# Substitutions in a minibinder against a Dyadobacter DUF1573 domain-containing protein

Target, the DUF1573 domain-containing protein: MKTNRIIFVITTLIIALGSCKQNDITKDSPMITVISPERNQDLKDITAFNVEAIIEPKNASVIRYYIRILDSEKRPVFEKKVDCNCIGEKRVNVKQAIEYDVNQSTDLLLRLSATLDDRTIIEEEVPFKMIDTHI

Starting binder, 92 residues: NVVYFGIKVGEGFSEEFVKDLEERFPKFIERLEKELEGLSLEEVLKKIIERGKEFFEEIAKEHGISAEELEVEEDPFEDLVILRFRRKPPSQ

Here is the predicted structure of the unmutated complex.
């Protein structure tokens, strides 16, 4: 069980209060489901693929989401912030094309985060690997 | 500009610790927000990281978890800052 519900919103001009709730639990909690890549997936000899996910904010709305793919040293190989016009949407579908060519087999981490209008931050991390069989 | 700050608590922490952290977080945020008034974005990000680490480590110490038992990842990205805490695995 992951406990990542501590949220704080700060503005440069206006400081907003973050709040943290303990919930029991799963069905009422906002969540991110990553469809692709799958956990520990090997992507062989691919230079392009899609990140596909569903964000379910439950009783809130998604303000924005953040797509990052990190290498084993936590260096970003892809970064994108998406401001979402998602007021009232119960399901936010994420589909992001990624173009990335590896020189050698590489362990990668998808880190998908979202900020909600109730000051909740949610995220999901999915390890996967890109395999280069040409070396 | 709006900055989003979060603390991610990894596995290895007791339910009692997590509950204590959650109960004390709102007051911590109130105090932090006052300290951030008038600061530039760069100064805000640095202060958030510094104070967030102090907050977590102080409560961890009260629950018998020393700083040497913690791993922290500072994860700033544009307007989002997440501090990620995990307990170190036992050394071999």
């Amino acid at each position: 069980m992951k406990t990542n519900r501590i949220i704080f919103v700060i503005t440069t001009l206006i400081i907003a209060l973050g709040s943290c709730k303990q919930n029991d639990i799963t069905k009422d909690s906002p969540m991110i489901t990553v469809i692709s890549p799958e956990r520990n997936q090997d992507l062989k000899d691919i230079t392009a693929f899609n990140v596909e996910a569903i964000i379910e904010p439950k009783n809130a709305s998604v303000i924005r989401y953040y797509i990052r793919i990190l290498d084993s040293e936590k260096r970003p190989v892809f970064e994108k912030k998406v401001d979402c016009n998602c007021i009232g949407e119960k399901r936010v579908n994420v589909k992001q094309a990624i173009e990335y060519d590896v020189n050698q087999s590489t362990d990668l981490l998808l880190r998908l985060s979202a900020t909600l209008d109730d000051r909740t931050i949610i995220e999901e991390e999915v390890p996967f690997k890109m395999i280069d069989t040409h070396i | 500009n709006v900055v989003y700050f979060g603390i991610k608590v990894g596995e290895g922490f007791s339910e009692e610790f997590v509950k204590d952290l959650e109960e004390r977080f709102p007051k911590f945020i109130e105090r932090l927000e006052k300290e951030l008034e008038g600061l530039s974005l760069e100064e805000v990000l640095k202060k958030i990281i510094e104070r967030g680490k102090e907050f977590f480590e102080e409560i961890a110490k009260e629950h018998g978890i020393s700083a040497e038992e913690l791993e922290v990842e500072e994860d700033p990205f544009e307007d989002l800052v997440i501090l990620r805490f995990r307990r170190k695995p036992p050394s071999q």

All structures and changes in binding described here were computed, not measured.

## V3Y/K8A/V18S/L80I

In the starting binder, which served as the reference, Val3 made a backbone hydrogen bond to target Ile10, and Lys8 formed salt bridges with target Glu123 and Glu125. Leu80 rested against target Tyr66 and Ile121, while Val18 had no stable partner. In the predictions, the candidate appeared neutral and was not retained. The binder shifted, losing the backbone bond and both bridges, and Ile80 kept only Tyr66. New contacts, including binder Tyr4 with target Ile121, may have compensated.

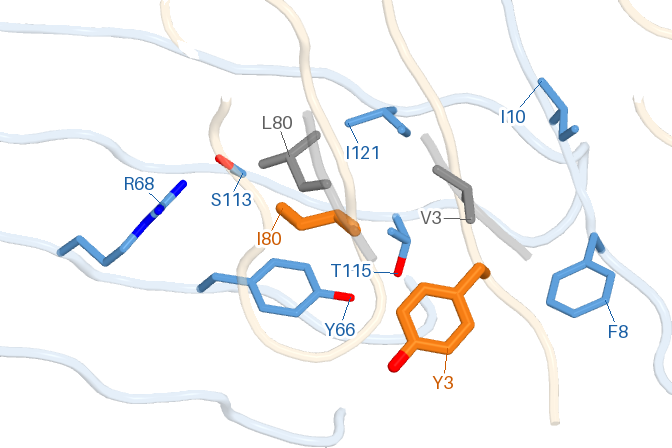
L80I and V3Y near target Phe8, Ile10, Tyr66 and Ile121, with old side chains gray, new ones orange and target residues blue. Dashes in these pictures mark polar contacts in a single prediction; the text follows the consensus of the predictions, so the two can differ.

## K8Q/E33G

Binder Lys8 bridged target Glu123 and Glu125, and Glu33 grazed target Phe8 and Val9. Predicted binding was on par with that of the reference, which stayed. Gln8 only brushed the glutamates, and Gly33 had no partner. Together with the previous candidate, this suggested that the charge at position 8 was dispensable.

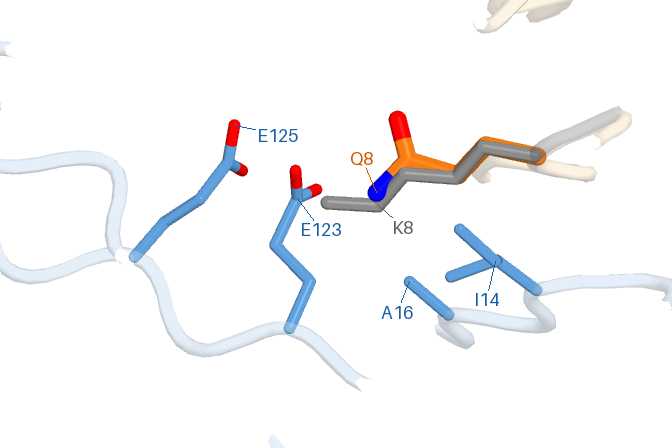
K8Q beside target Glu123 and Glu125.

## F25M/D75E

Binder Asp75 formed salt bridges with target Arg68 and Arg111, whereas helical Phe25 made no lasting contact. Introducing F25M/D75E decreased predicted affinity, and the pair was dropped. Glu75 lost both bridges, and Met25 only grazed target Thr11. Glutamate preserves the charge but is one methylene longer, which may have misplaced the carboxylate.

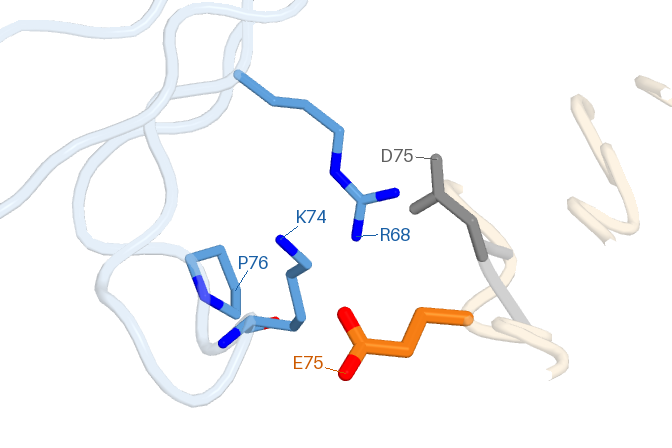
D75E near target Arg68 and Lys74.

## V2R/G10N/E78F/D79T

In a binder loop, Glu78 paired with target Lys81, and Asp79 engaged target Arg64 and Tyr66. Val2 brushed target Ile10, and Gly10 had no partner. The candidate appeared neutral in the models and was set aside. Phe78 lay against Arg64 and Lys81, Thr79 hydrogen-bonded to Arg64, and Arg2 reached target Val9. Packing and hydrogen bonding apparently could replace this loop's salt bridges.

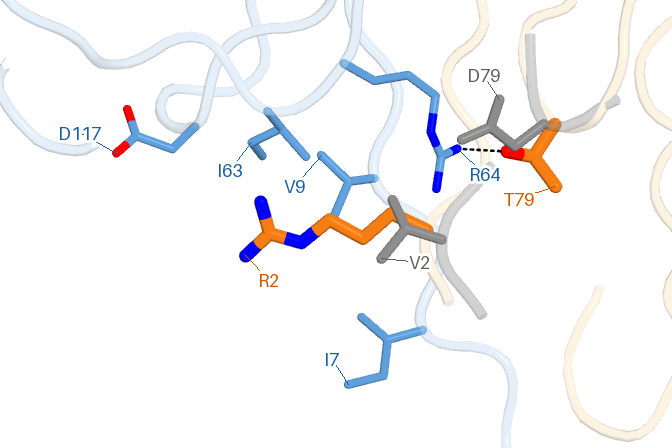
V2R and D79T with target Ile7, Val9, Arg64 and Asp117.

## P26Y/E73K

Glu73, on the binder's second strand, bridged target Lys74 and Arg111; Pro26 lay off the interface. Predicted binding was far worse than that of the reference, and the candidate was discarded. No reliable complex emerged. A lysine facing two cationic side chains would plausibly be repelled, although an effect of P26Y could not be excluded.

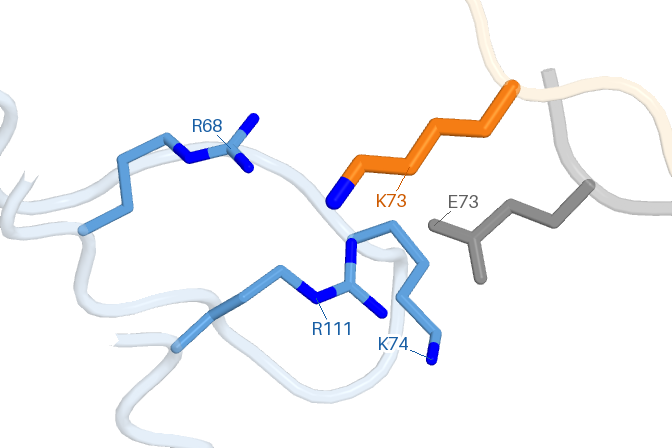
E73K, overlaid on the reference pose, with target Arg68, Lys74 and Arg111.

## Y4L/V9Y/F25D/L36M

Binder Tyr4 rested on target Thr115, while Val9, Phe25 and Leu36 lacked persistent partners. These substitutions lowered predicted affinity and were not kept. The binder moved and gained backbone bonds along the target's N-terminal segment, including from Tyr9 to target Thr11 and Leu13, but Leu80 lost target Ile121. Placing charged Asp25 against target Phe8 and Ile10 may have offset the gains.

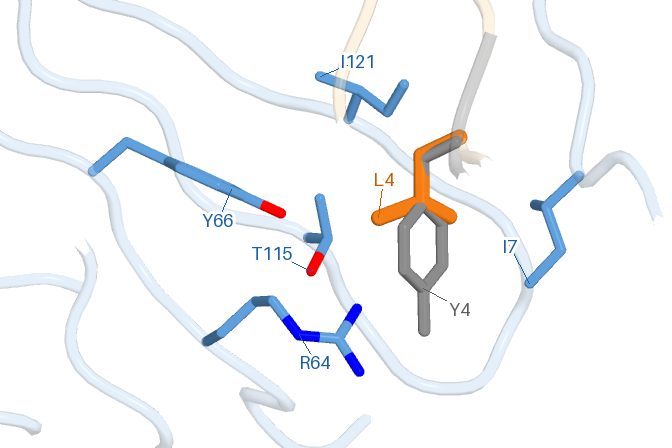
Y4L with target Ile7, Thr115 and Ile121.

## F25V/I29W/E78Y/I82W

Binder Ile29 grazed target Phe8, Ile82 grazed target Ile121 and Glu123, and Glu78 bridged target Lys81. Phe25 had no partner. The modelled changes appeared to compromise binding, so the reference stood. Both tryptophans enlarged their contacts, but Tyr78 could not form the salt bridge, and binder Phe77 lost target Lys80. The added bulk may have displaced the binder.

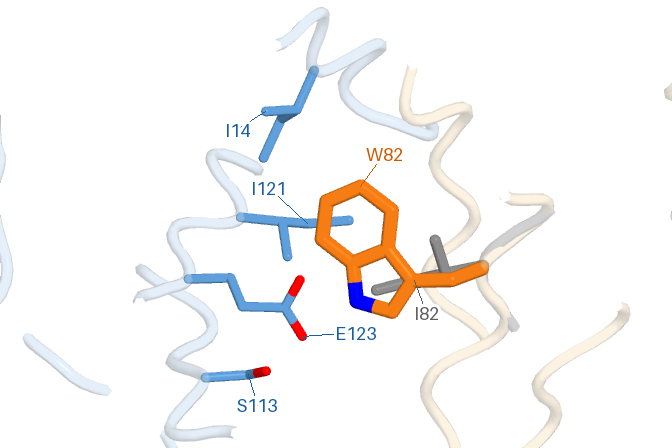
I82W near target Ile121 and Glu123.

## E33L/R84E

Arg84, on the binder's third strand, bridged target Glu123 and Glu125 despite lying near target Arg68 and Arg111. Glu33 brushed target Phe8 and Val9. Computed binding fell below that of the reference, and the candidate was rejected. Leu33 settled against Val9 in an altered pose, while Glu84 faced the like charge of Glu125. Exchanging attraction for repulsion probably outweighed the new packing.

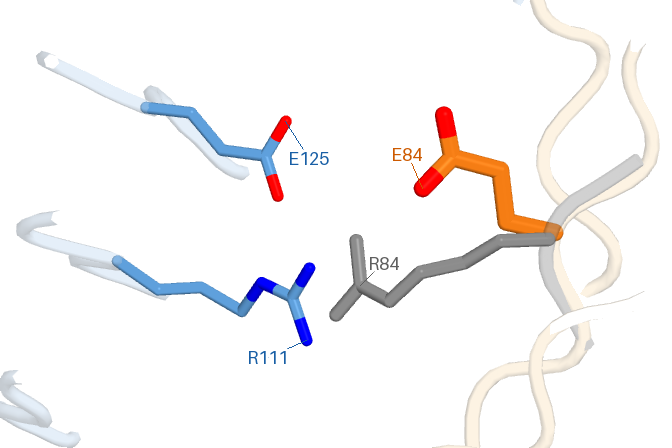
R84E with target Arg111 and Glu125.

## V3M/F5T/F25V/E33D

Binder Val3 bonded to the backbone of target Ile10, Phe5 lay against target Phe8, and Glu33 skimmed target Phe8 and Val9. Phe25 was unengaged. Introducing the set sharply decreased predicted affinity, and it was abandoned. Met3 lost contact, Thr5 moved to target Thr11 and Thr12, and binder Phe77 left target Arg68. Disruption of both regions may explain the size of the loss.

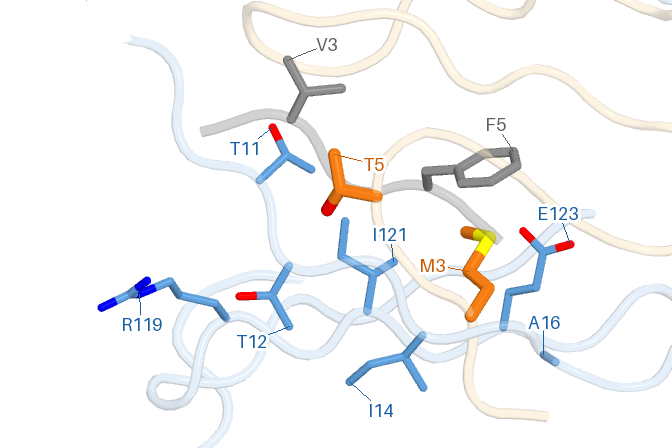
F5T and V3M with target Thr11, Thr12, Ile14 and Ile121.

## E11K/L80F

Binder Leu80 sat against target Tyr66 and Ile121, and loop residue Glu11 had no regular partner. The pair appeared to weaken modelled binding and was not adopted. Phe80 kept both neighbours and Lys11 gained none, but the binder shifted and its Phe77 lost target Lys80. Since isoleucine had been tolerated at position 80, the ring may have been too bulky.

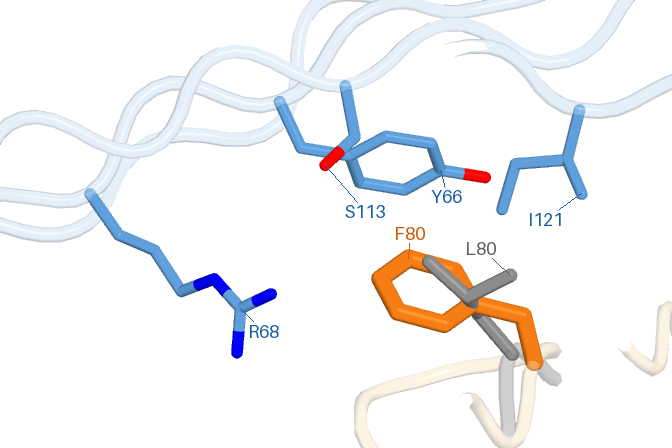
L80F near target Tyr66 and Ile121.

## V3I/Y4R/F5L/I7V

Along the binder's first strand, Val3, Tyr4 and Phe5 contacted target Ile10, Thr115 and Phe8, respectively; Ile7 was unengaged. Predicted binding matched that of the reference, which remained in place. The strand repositioned, with Leu5 bonding to the backbone of target Thr12 and Val7 meeting target Leu13. Arg4 kept Thr115 despite nearby target Arg64. This strand seemed to accept several comparable arrangements.

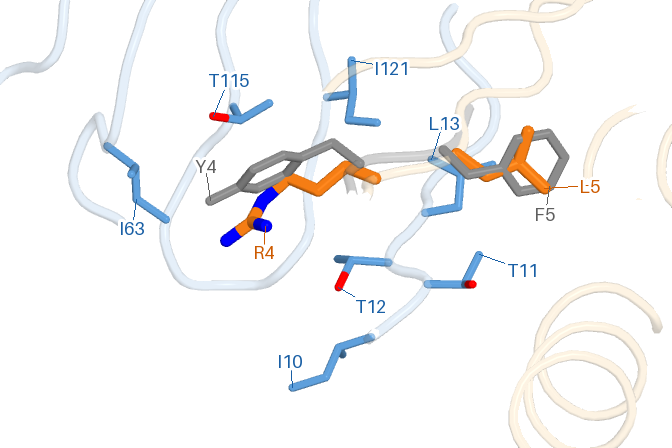
Y4R and F5L with target Thr11, Thr12 and Thr115.

## G6L/L21Y/E73Y/F77H

Binder Phe77 nestled among target Tyr66, Arg68, Glu79 and Lys80, and Glu73 bridged target Lys74 and Arg111. Gly6 brushed target Ile121, and Leu21 had no partner. The substitutions greatly reduced predicted affinity and were discarded. The complex could not be modelled with confidence. Losing both the acid and the hydrophobic ring was a plausible cause, though the two enlarged side chains could also have contributed.

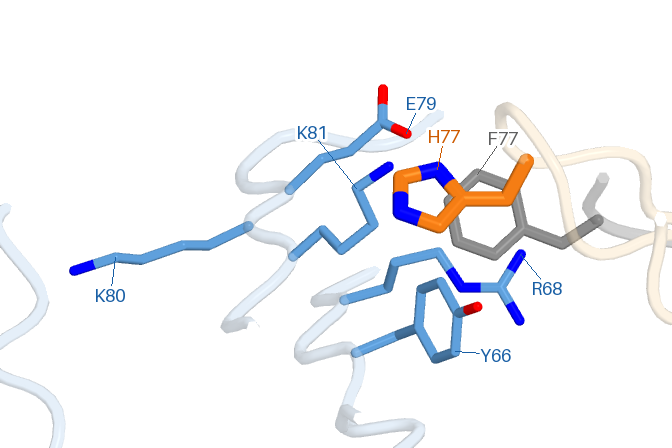
F77H with target Tyr66, Arg68, Glu79 and Lys80.

## E73Y/R84E

Binder Glu73 paired with target Lys74 and Arg111, and Arg84 with target Glu123 and Glu125. In the predictions, the candidate appeared to impair binding, and it was dropped. Tyr73 merely brushed Lys74. Glu84 gained a bridge to Arg111 but lay near Glu125, so one new ion pair apparently could not replace those removed.

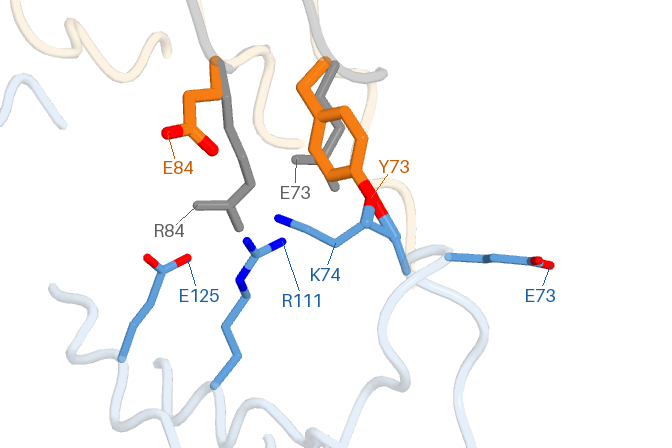
R84E and E73Y with target Lys74, Arg111 and Glu125.

## I7P/F77L/E78D/R84K

Binder Phe77 occupied the site around target Tyr66, Glu78 bridged target Lys81, and Arg84 bridged target Glu123 and Glu125. Ile7 had no partner. Predicted binding was poorer than that of the reference, which was kept. The binder adopted a different pose, in which Asp78 retained its bridge, Leu77 touched only Tyr66, and Lys84 bridged only Glu123. Leucine and lysine may have lacked the breadth of the ring and guanidinium group; proline could also have distorted the first strand.

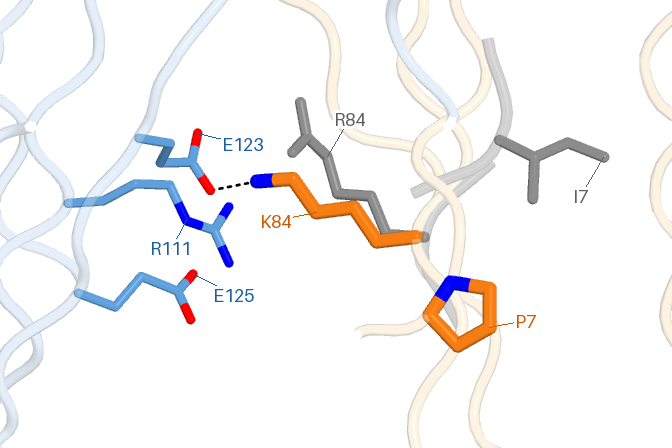
R84K and I7P, shown with target Arg111, Glu123 and Glu125.

## F5M/G6A/E73I/D75T

Binder Glu73 and Asp75 together engaged target Arg68, Lys74 and Arg111. Phe5 met target Phe8, and Gly6 grazed target Ile121. Introducing the set decreased computed affinity, and it was not retained. Met5 gained backbone bonds to target Ile10 and Thr12, and Ala6 reached target Thr12 and Ile14. Neither Ile73 nor Thr75 could neutralize the basic patch, which probably cost more than these contacts returned.

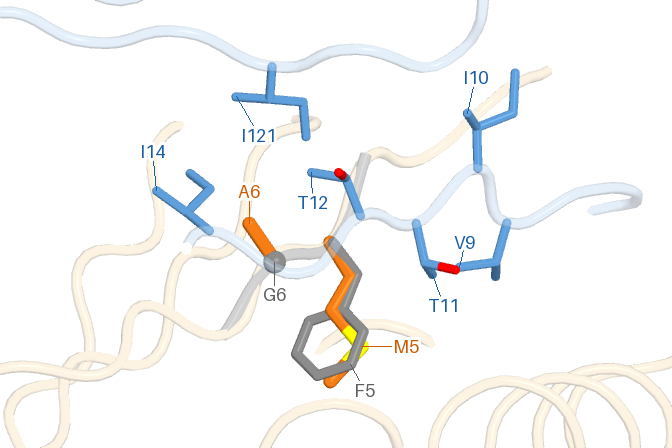
F5M and G6A with target Ile10, Thr11, Thr12 and Ile14.

## V3I/Y4P/S40D/F77Y

Binder Val3 bonded to target Ile10, Tyr4 touched target Thr115, and Phe77 lay beside target Tyr66 and Arg68. Ser40 was unengaged. The candidate appeared neutral in the models and was not carried forward. Ile3 lost the backbone bond, while Pro4 touched target Thr115 and Ile121. Tyr77 kept most of the original ring's contacts, suggesting room for a hydroxyl group.

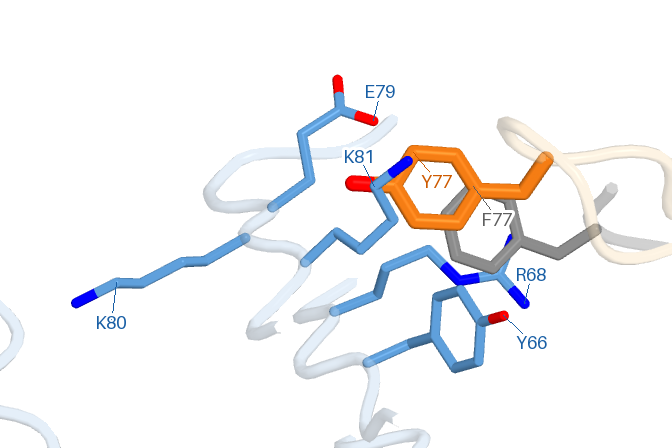
F77Y with target Tyr66, Arg68, Glu79 and Lys80.

## E73V/D75E

Binder Glu73 bridged target Lys74 and Arg111, and Asp75 bridged target Arg68 and Arg111. Modelled binding was weaker than that of the reference, and the pair was rejected. Val73 lost contact, and Glu75 reached only Arg111. As in the earlier D75E candidate, the Arg68 bridge disappeared, consistent with a preference for the shorter acid.

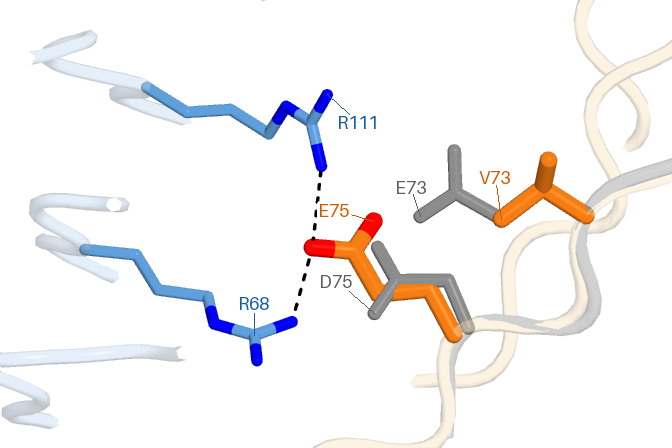
D75E and E73V with target Arg68 and Arg111.

## V3I/E22Q

Binder Val3 made a backbone bond to target Ile10, and helical Glu22 had no stable partner. Introducing V3I/E22Q increased predicted affinity, and this candidate became the reference. In a shifted pose, Ile3 bonded to the backbones of target Phe8 and Ile10 and lay against target Val9, while Gln22 met target Ile15. Binder Leu36 and Leu41 also gained hydrophobic partners. Closer pairing with the N-terminal segment, with the charged contacts intact, probably helped. Neither substitution could be credited alone, and V3I had appeared in two neutral candidates.

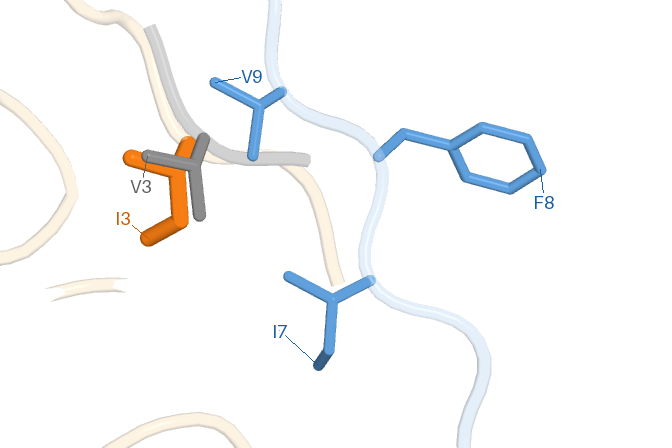
V3I with target Ile7, Phe8 and Val9.

## V2G/G10Y/V44K/F77Y

In the new reference, binder Val2 touched target Ile10, Gly10 grazed target Ala16 and Ser19, and Val44 touched target Ile7. Phe77 lay among target Tyr66, Arg68, Glu79 and Lys80. The set appeared to boost modelled binding and was adopted. Tyr10 hydrogen-bonded to target Glu125, Lys44 to the backbone of target Asn4, and Tyr77 to the backbone of Lys80 while preserving the ring contacts. Gly2 made little contact, and Ile3 now paired with target Ile7. The added polar contacts may have contributed jointly, since F77Y had earlier been part of a neutral candidate.

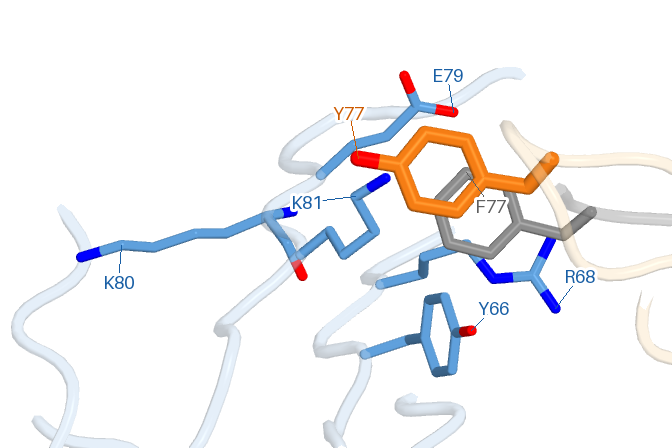
F77Y with target Tyr66, Arg68, Glu79 and Lys80.

## Final design and preferences of the target

The best design carried V2G/V3I/G10Y/E22Q/V44K/F77Y. It was predicted to bind far better than the starting binder, with a confidently modelled interface.

Final sequence: NGIYFGIKVYEGFSEEFVKDLQERFPKFIERLEKELEGLSLEEKLKKIIERGKEFFEEIAKEHGISAEELEVEEDPYEDLVILRFRRKPPSQ

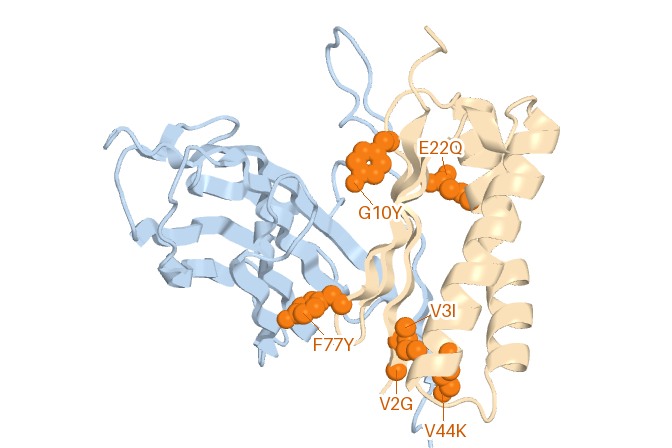
The final complex, with the target pale blue, the binder pale orange and side chains differing from the start as orange spheres.

Because substitutions were always combined, preferences at single positions remained inferences. The predictions favored binder Glu73 and Asp75 against target Arg68, Lys74 and Arg111, and binder Arg84 against target Glu123 and Glu125. Every candidate altering any of these three fared worse, even with the charge conserved. They also favored phenylalanine or tyrosine at binder position 77 and a branched aliphatic residue at 80, both beside target Tyr66. Binder positions 4, 8, 78 and 79 were more permissive.

The target's N-terminal segment was best served by backbone pairing with the binder's first strand and by hydrophobic cover from binder Phe5, Phe25, Ile29, Leu32 and Leu36. Hydrogen bonds from Tyr10, Lys44 and Tyr77 accompanied the final gain. The predictions disfavored charge reversal at 73 or 84, replacement of Phe25, added bulk at 80 or 82, and N-terminal contacts gained at the expense of the central salt bridges.